The target was a bacterial DUF5659 domain-containing protein.

Target sequence: MKNLPDQPETFSTADLGIAVFLITLGHELVRTNVIDQRRLVFHFRRKDNTDSLISKYLTGDAKAPAKKLFENYRSLRALAFAGTNNLK

Starting nanobody, numbered sequentially along the chain: QVQLQESGGGLVQAGGSLRLSCAASGNPFSYYILGWYRQAPGKEREFVAAIMYSGSTYYADSVKGRFTISRDNAKNTVYLQMNSLKPEDTAVYYCASILFDYWGQGTQVTVSS

Computed backbone of the complex, before any changes:
Amino acid sequence: MKNLPDQPETFSTADLGIAVFLITLGHELVRTNVIDQRRLVFHFRRKDNTDSLISKYLTGDAKAPAKKLFENYRSLRALAFAGTNNLK
Amino acid sequence: QVQLQESGGGLVQAGGSLRLSCAASGNPFSYYILGWYRQAPGKEREFVAAIMYSGSTYYADSVKGRFTISRDNAKNTVYLQMNSLKPEDTAVYYCASILFDYWGQGTQVTVSS
Repeated sequence: MKNLPDQPETFSTADLGIAVFLITLGHELVRTNVIDQRRLVFHFRRKDNTDSLISKYLTGDAKAPAKKLFENYRSLRALAFAGTNNLK
Repeated sequence: QVQLQESGGGLVQAGGSLRLSCAASGNPFSYYILGWYRQAPGKEREFVAAIMYSGSTYYADSVKGRFTISRDNAKNTVYLQMNSLKPEDTAVYYCASILFDYWGQGTQVTVSS
């Protein structure tokens, strides 16, 4: 039996599409930070279904409410631009 | 910074096999999901396969049963074993750190009839 690594408490991504998808499906965004001096990382509270949802996203089988998806895209894109333009 | 370096591409006859490797270096949190995408001329980049740190694997329908993704977490290396290759598998293959949108430079795979 293979030993699996412990799951981290947060699920973190710099991919805006994945972040928008997770927020739309009810994940809690707990914080953000900048990496590589230009990209925002989104940190979500991990849920039991996080890995399953990411799998569906990667294989093209994911579904989400369309209006909420667009609303969350606009919000997170604005947050990413603001965060990466902050020199602090 | 994360760096991804692919190797193993080349020219192979239809029906043949090829094994791609991708060595990852840098921040270890960026390796939770590693995968392969490919892009043929004039087409959009498409998902091929992904593997989670846990070992769970996922494949595009077009490669299921022919391609196998694996990883060596101690070496931070992901592999793509490609069997029963077809001319339509011809593309530049990119290794990716999927959650962090880091990409390799790509390796060319050409399958001749």

All structures and binding outcomes here were computed, and none was measured in an experiment.

The first variant changed D to G at position 101 in the binder's CDR3. The starting design had no reliable pose, so D101 had no assignable contacts. The variant was predicted to be on par with the parent sequence. Its pose was also unsettled, and the mutation was not kept.

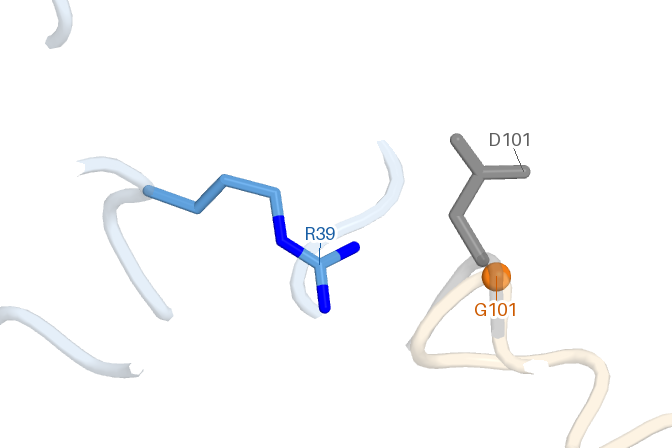
D to G at position 101 near target R39, with the old side chain gray, the new one orange and target residues blue. Only one of the repeated predictions is pictured each time, with dashes for its possible hydrogen bonds; the text goes by what most predictions agree on, which may be fewer bonds.

Y to S at position 58 replaced a CDR2 residue whose contacts were likewise unknown. Predicted interaction with the target was strongly favoured, and this became the parent sequence. S58 hydrogen bonded to target S55, suggesting that a small hydroxyl group could approach this helix where a bulky ring could not.

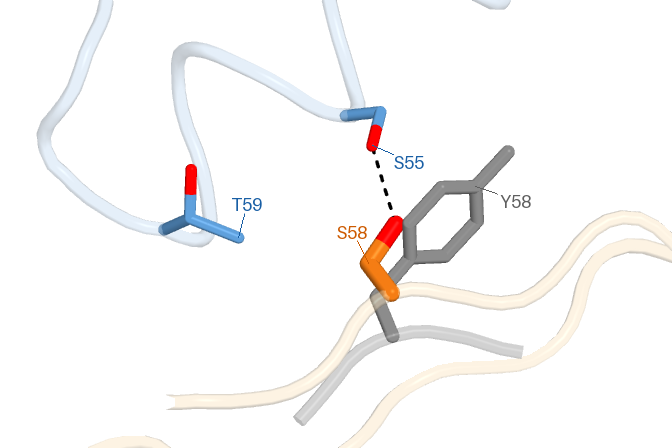
Y to S at position 58, with target S55 and T59.

Y to R at position 53, S to T at 56 and D to G at 101 came together. Y53 and S56 had no consistent contacts, while D101 lay near the like charge of target D15. The variant was predicted to bind better, and all three mutations were carried forward. R53 rested against target L4 and hydrogen bonded to its backbone, and T56 grazed target D51. Binder Y32 gained packing on target P8, and binder S54 a hydrogen bond to D51. G101 made no lasting contact but may have relieved repulsion, though no mutation could be credited alone.

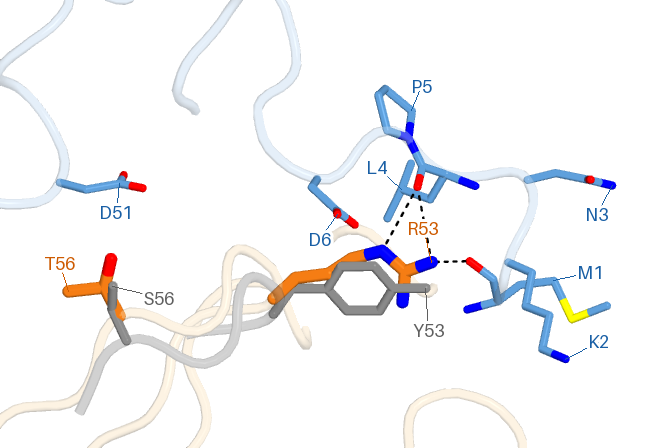
Y to R at position 53 and S to T at 56, with target M1 through D6 and D51.

In CDR3, L to I at position 99 joined F to W at 100 and Y to W at 102. L99 had packed on target F11, T13 and I18, its backbone hydrogen bonding to T13, A14 and D15. F100 had covered target S12 through A14 and V41, with a backbone bond to R39, and Y102 had hydrogen bonded to target D36 and R39. In the modelling, this variant performed far worse than the parent sequence. No dependable pose remained, perhaps because the branched and enlarged side chains disturbed a closely fitted loop.

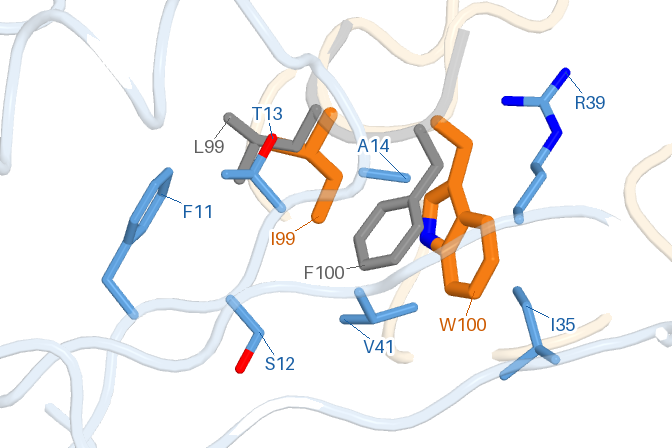
L to I at position 99 and F to W at 100, with target F11 through A14, I35, R39 and V41.

Y to N at position 59 altered a CDR2 residue that only brushed target T59. With it, predicted affinity held steady, and the parent sequence stayed. N59 made similarly faint contact, suggesting a peripheral position. Binder R53 also let go of target L4 at no evident cost.

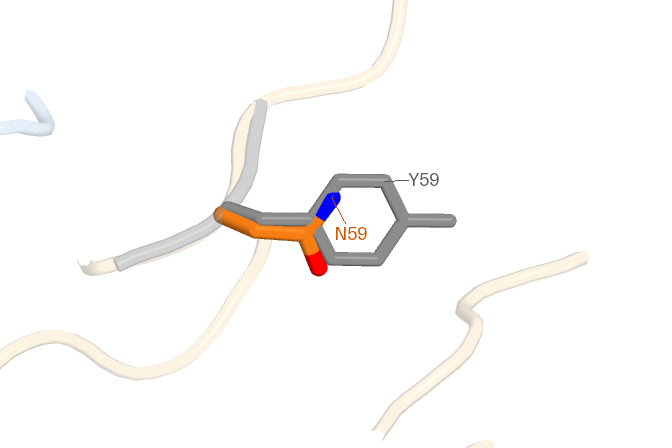
Y to N at position 59, with no target residue close enough to draw.

Another variant combined F to Y at position 29 and Y to I at 32, both in CDR1, with T to Q at 56. F29 had packed on target L4, and T56 had grazed target D51. Y32 had lain against target P8, F11 and D51 and hydrogen bonded to R46, D51 and the D6 backbone. The mutations left the binder predicted to bind less tightly. Y29 retained L4, and Q56 packed on D51 and bonded to its backbone. I32 packed on L4 and P8 but could not replace the tyrosine's hydrogen bonds, a plausible source of the loss.

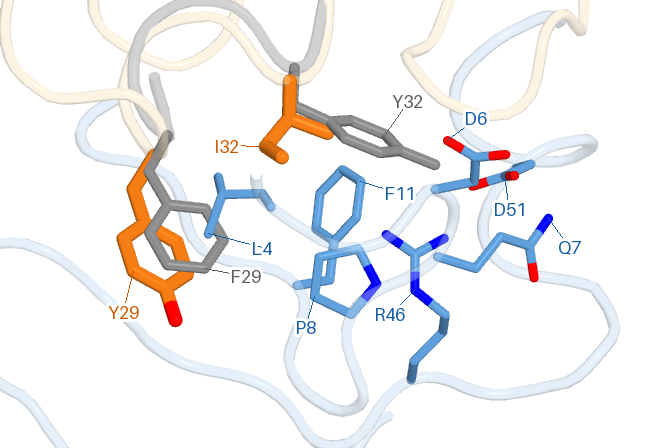
Y to I at position 32 and F to Y at 29, with target L4, P8, F11, R46 and D51.

Y to F at position 32 was tried with I to Y at 33 and S to N at 54. Beside the well-connected Y32, I33 had skimmed target F11, I54 and L58, while S54 had packed on target Q7 and hydrogen bonded to D51. This was predicted to be a poorer binder than the parent sequence. Y33 packed on F11 and I54 and bonded to D51, but F32 kept only P8, and N54 lost D51. Binder M52 also slipped off target I54 and S55. The missing hydroxyls at 32 and 54 may have outweighed the new contacts.

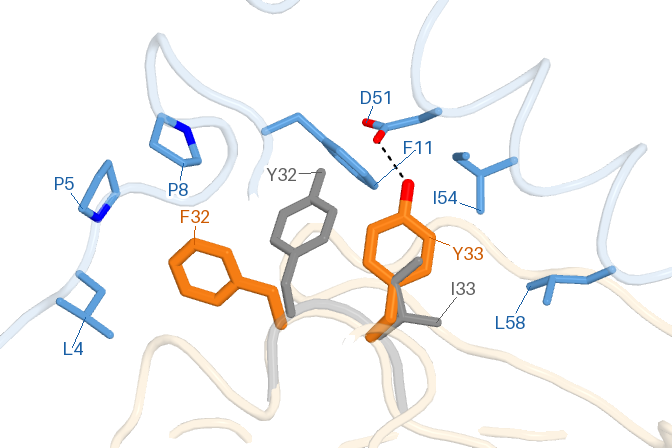
Y to F at position 32 and I to Y at 33, with target P8, F11, D51, I54 and L58.

S to R at position 58 removed the serine that packed on and hydrogen bonded to target S55. Modelled interaction was strongly disfavoured. As with the original tyrosine, no reliable pose emerged, which suggested little room for a large side chain.

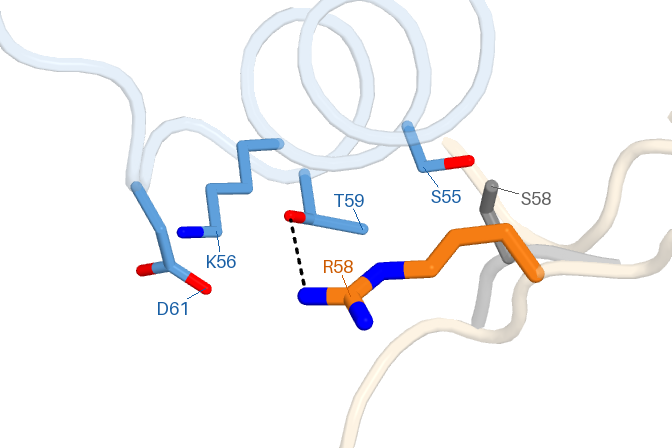
S to R at position 58, with target S55, K56, T59 and D61.

S to R at position 54 replaced the serine touching target Q7 and D51. The prediction was that it bound worse. R54 formed a salt bridge with D51 and a hydrogen bond with Q7, but sat near positively charged target R46. Binder Y32 and R53 also lost contacts, so repulsion and crowding may have cost more than the salt bridge supplied.

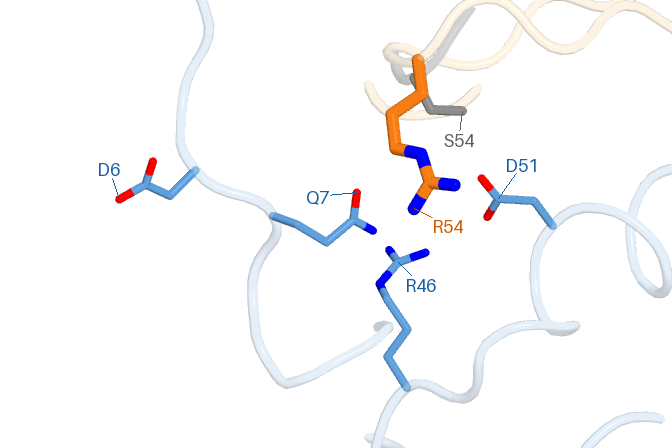
S to R at position 54, with target D6, Q7, R46 and D51.

I to M at position 33, R to E at 53 and Y to V at 59 followed. I33 and Y59 had touched the target lightly, and R53 had held target L4. The variant's computed performance was worse than the parent sequence's. M33 packed on target I54 and L58, and V59 stayed marginal. E53 had no stable partner, possibly because an acid was ill suited near target D6. Binder Y32 and M52 lost packing on target D51 and S55, respectively.

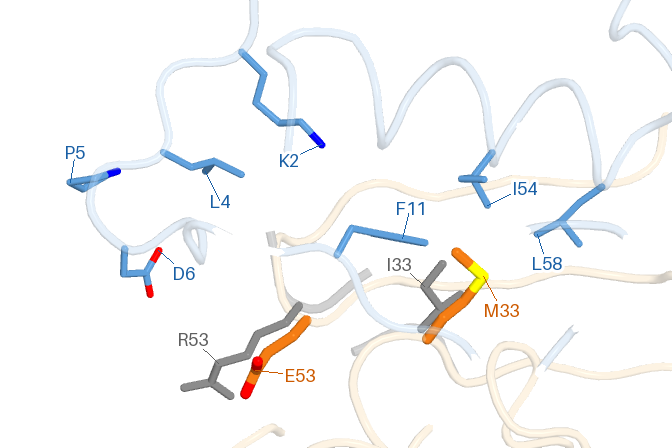
R to E at position 53 and I to M at 33, with target L4, D6, F11, I54 and L58.

Y to F at position 32, S to G at 54 and F to W at 100 altered both hydroxyl groups bonded to target D51 and the ring lying over target S12 through A14. Predicted affinity fell sharply. F32 made only glancing contacts, and G54 no steady ones. W100 packed on target I35 and V41 but left S12 through A14, and binder Y102 lost its bond to target R39. Weakening both patches at once probably explained the size of the drop.

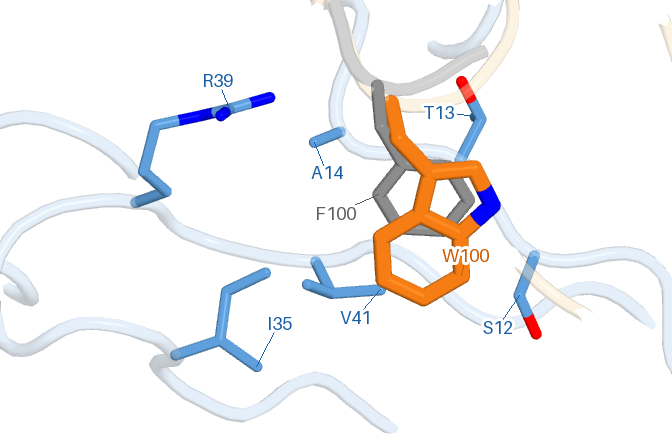
F to W at position 100, with target S12 through A14, I35, R39 and V41.

Y to K at position 32, F to L at 100 and Y to Q at 102 replaced aromatic residues that had engaged target R46 and D51, S12 through A14, and D36 and R39, respectively. The binder was predicted to hold the target far less tightly. K32 found no steady partner, L100 kept only its backbone bond to R39, and Q102 merely packed on R39. New contacts from binder Q1 and F29 apparently could not offset the lost rings and hydroxyls.

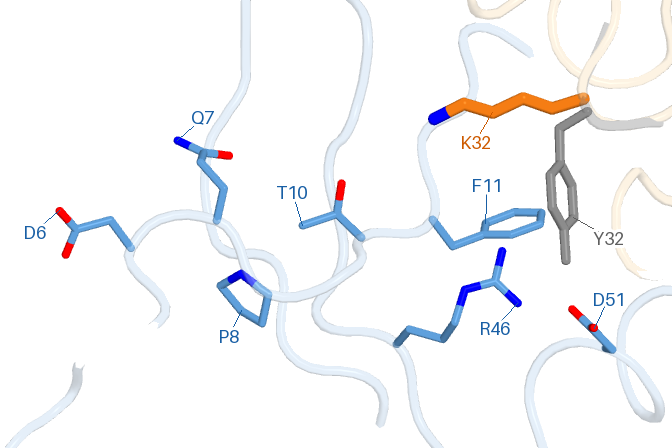
Y to K at position 32, with target D6, P8, F11, R46 and D51.

P to T at position 28 accompanied Y to H at 32 and T to Q at 56. P28 and T56 had grazed target L4 and D51, while Y32 had bridged target R46 and D51. The result was predicted to be a poorer binder than the parent sequence. T28 lost contact, Q56 stayed peripheral, and H32 bonded only to R46. Binder S54 lost its bond to D51 too. Histidine may have been too short to stand in for tyrosine.

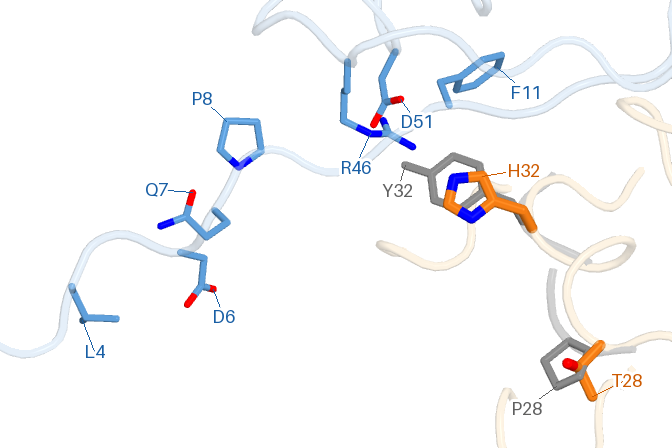
Y to H at position 32 and P to T at 28, with target L4, P8, F11, R46 and D51.

I to F at position 33, L to M at 99 and F to Y at 100 changed residues around target F11 through A14, which I33 had only skimmed and the other two had packed against. Predicted interaction was heavily disfavoured. F33 packed on target F11 and I54, and M99 preserved leucine's contacts, but Y100 traded target T13 and A14 for I35. Binder Y32 lost its packing on F11 and its bonds to target R46 and D51, so displacing this neighbour may have contributed.

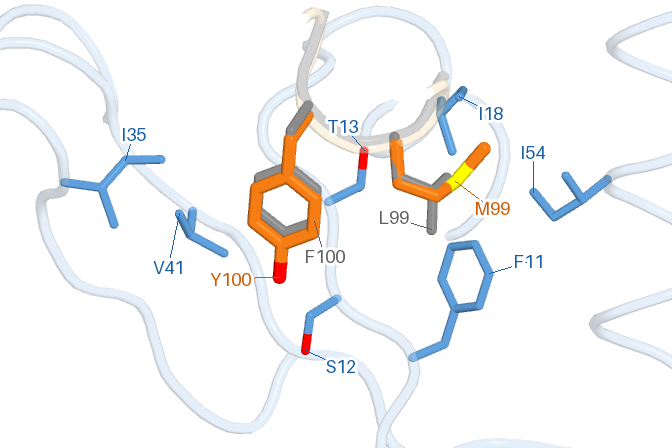
L to M at position 99 and F to Y at 100, with target F11 through T13, I18, I35, V41 and I54.

I to L at position 98 swapped a CDR3 residue packed on target L58 for its isomer. The variant was expected to bind far worse. L98 still packed on L58, and the contacts did not explain the result.

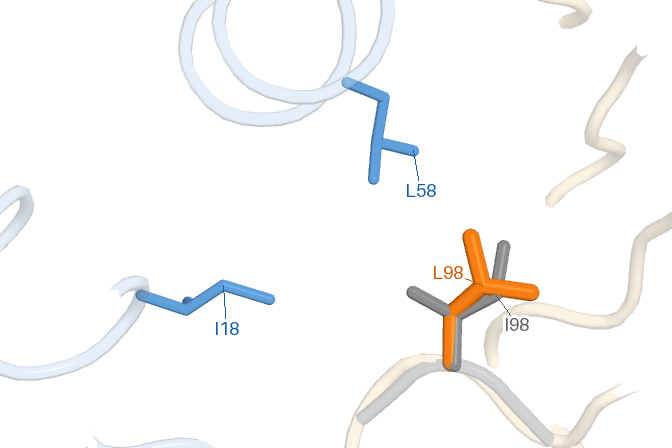
I to L at position 98, with target I18 and L58.

I to N at position 33, R to I at 53 and T to A at 56 removed light contacts with target F11, I54, L58 and D51, along with the hold on target L4. In the predictions, this variant performed far worse than the parent sequence. N33 and A56 had no consistent contacts, and I53 only brushed the target. Binder Y32 lost target P8, F11 and R46. A small polar residue at 33 may have left the hydrophobic patch poorly covered.

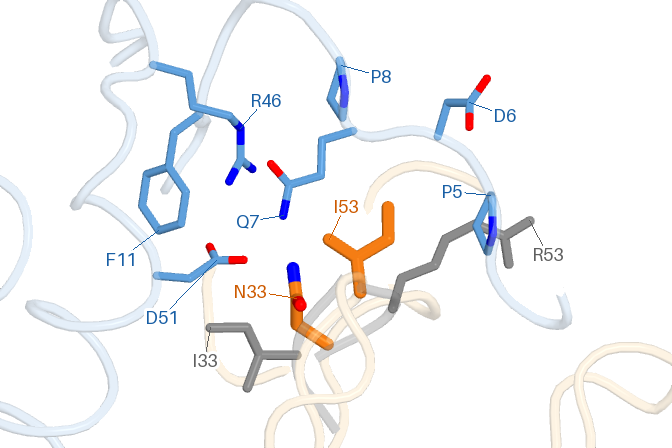
R to I at position 53 and I to N at 33, with target D6, P8, F11, R46 and D51.

F to E at position 29 replaced the ring packed on target L4. With this mutation, predicted affinity rose, and the variant became the parent sequence. E29 hydrogen bonded to target S12, while binder R53 released L4. A polar contact with the target's strand seemed more useful than holding its N-terminal stretch.

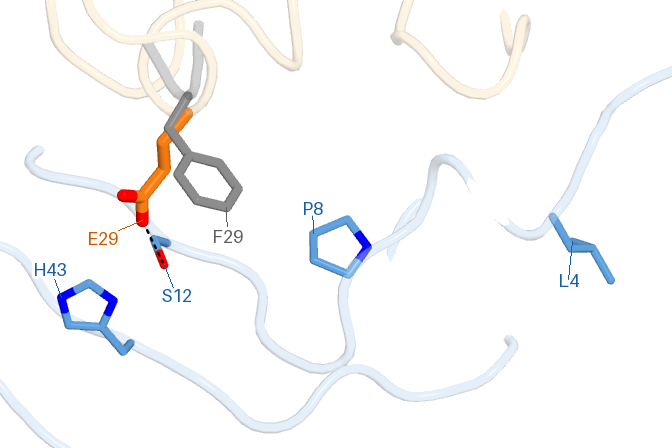
F to E at position 29, with target L4, P8, S12 and H43.

I to W at position 33 came with M to A at 52 and Y to K at 59. M52 had packed on target D51, I54 and S55, while I33 and Y59 made faint contacts. The binder was predicted to bind more tightly, and all three mutations were kept. W33 packed on target F11, D51, I54, S55 and L58 and hydrogen bonded to D51, whereas A52 and K59 touched only lightly. Binder S58 lost a hydrogen bond to S55, but binder T57 gained one through its backbone. Shrinking residue 52 may have made room for tryptophan, although neither mutation was tested alone.

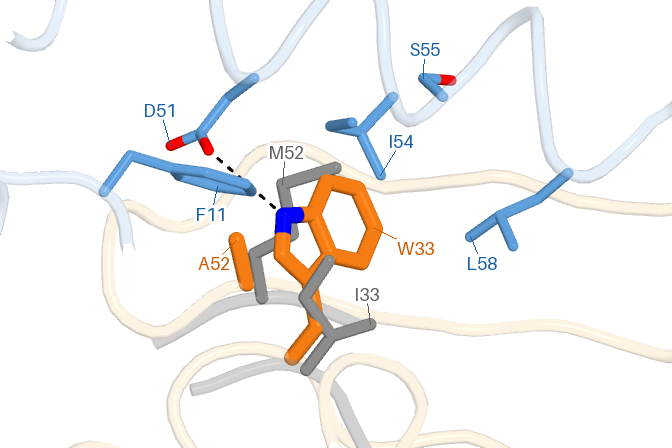
I to W at position 33 and M to A at 52, with target F11, D51, I54, S55 and L58.

S to N at position 54 was combined with S to D at 58 and F to I at 100. The serines had hydrogen bonded to target D51 and the S55 backbone, respectively, and F100 had packed on target S12 through A14, I35 and V41. This was predicted to be a far poorer binder than the parent sequence. No reliable pose survived, and the loss could not be assigned to any one mutation.

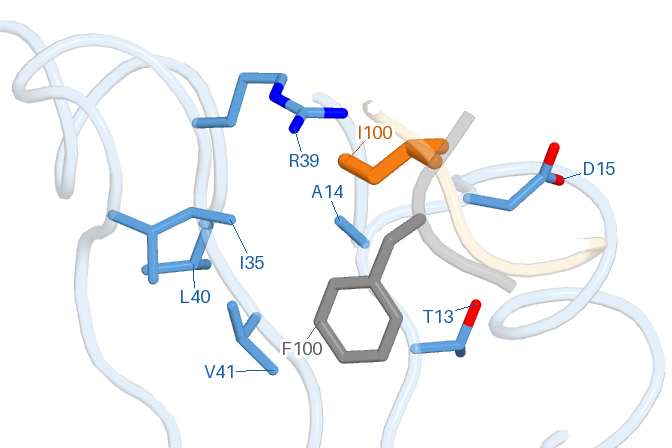
F to I at position 100, laid onto the earlier design's pose, with target T13 through D15, I35 and R39 through V41.

The best design was the variant that introduced W33, A52 and K59, which also carried E29, R53, T56, S58 and G101. It had a confidently modelled interface and was predicted to bind far better than the start.

Final sequence: QVQLQESGGGLVQAGGSLRLSCAASGNPESYYWLGWYRQAPGKEREFVAAIARSGTTSKADSVKGRFTISRDNAKNTVYLQMNSLKPEDTAVYYCASILFGYWGQGTQVTVSS

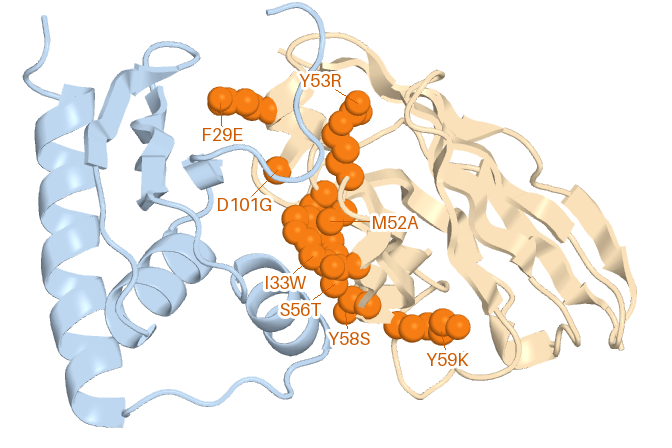
The final complex, with the target pale blue, the binder pale orange and side chains that differ from the start as orange spheres.

Overall, the predictions favoured a binder that gripped both the target's strands and the helix running through D51 to T59. On the strand side, CDR3 supplied L99 for packing on target F11 and T13 and for backbone hydrogen bonds, F100 for a flat hydrophobic contact reaching target I35 and V41, and Y102 for hydrogen bonds to target D36 and R39. Every variant that altered one of these, or I98, was predicted to be far worse, although only position 98 was tested alone.

Along the helix, the predictions favoured a small serine at binder position 58 and a large tryptophan at 33 paired with alanine at 52, while framework F47 packed on target L58 and T59. Target D51 accepted hydrogen bonds from binder Y32, W33 and S54, with Y32 also bonding to target R46. At the edge, glutamate was preferred to phenylalanine at binder position 29, R53 ended in a salt bridge with target D6, and position 59 appeared tolerant. The predictions argued against bulk at 58, arginine at 54, replacing Y32, and even conservative swaps at 98 through 100.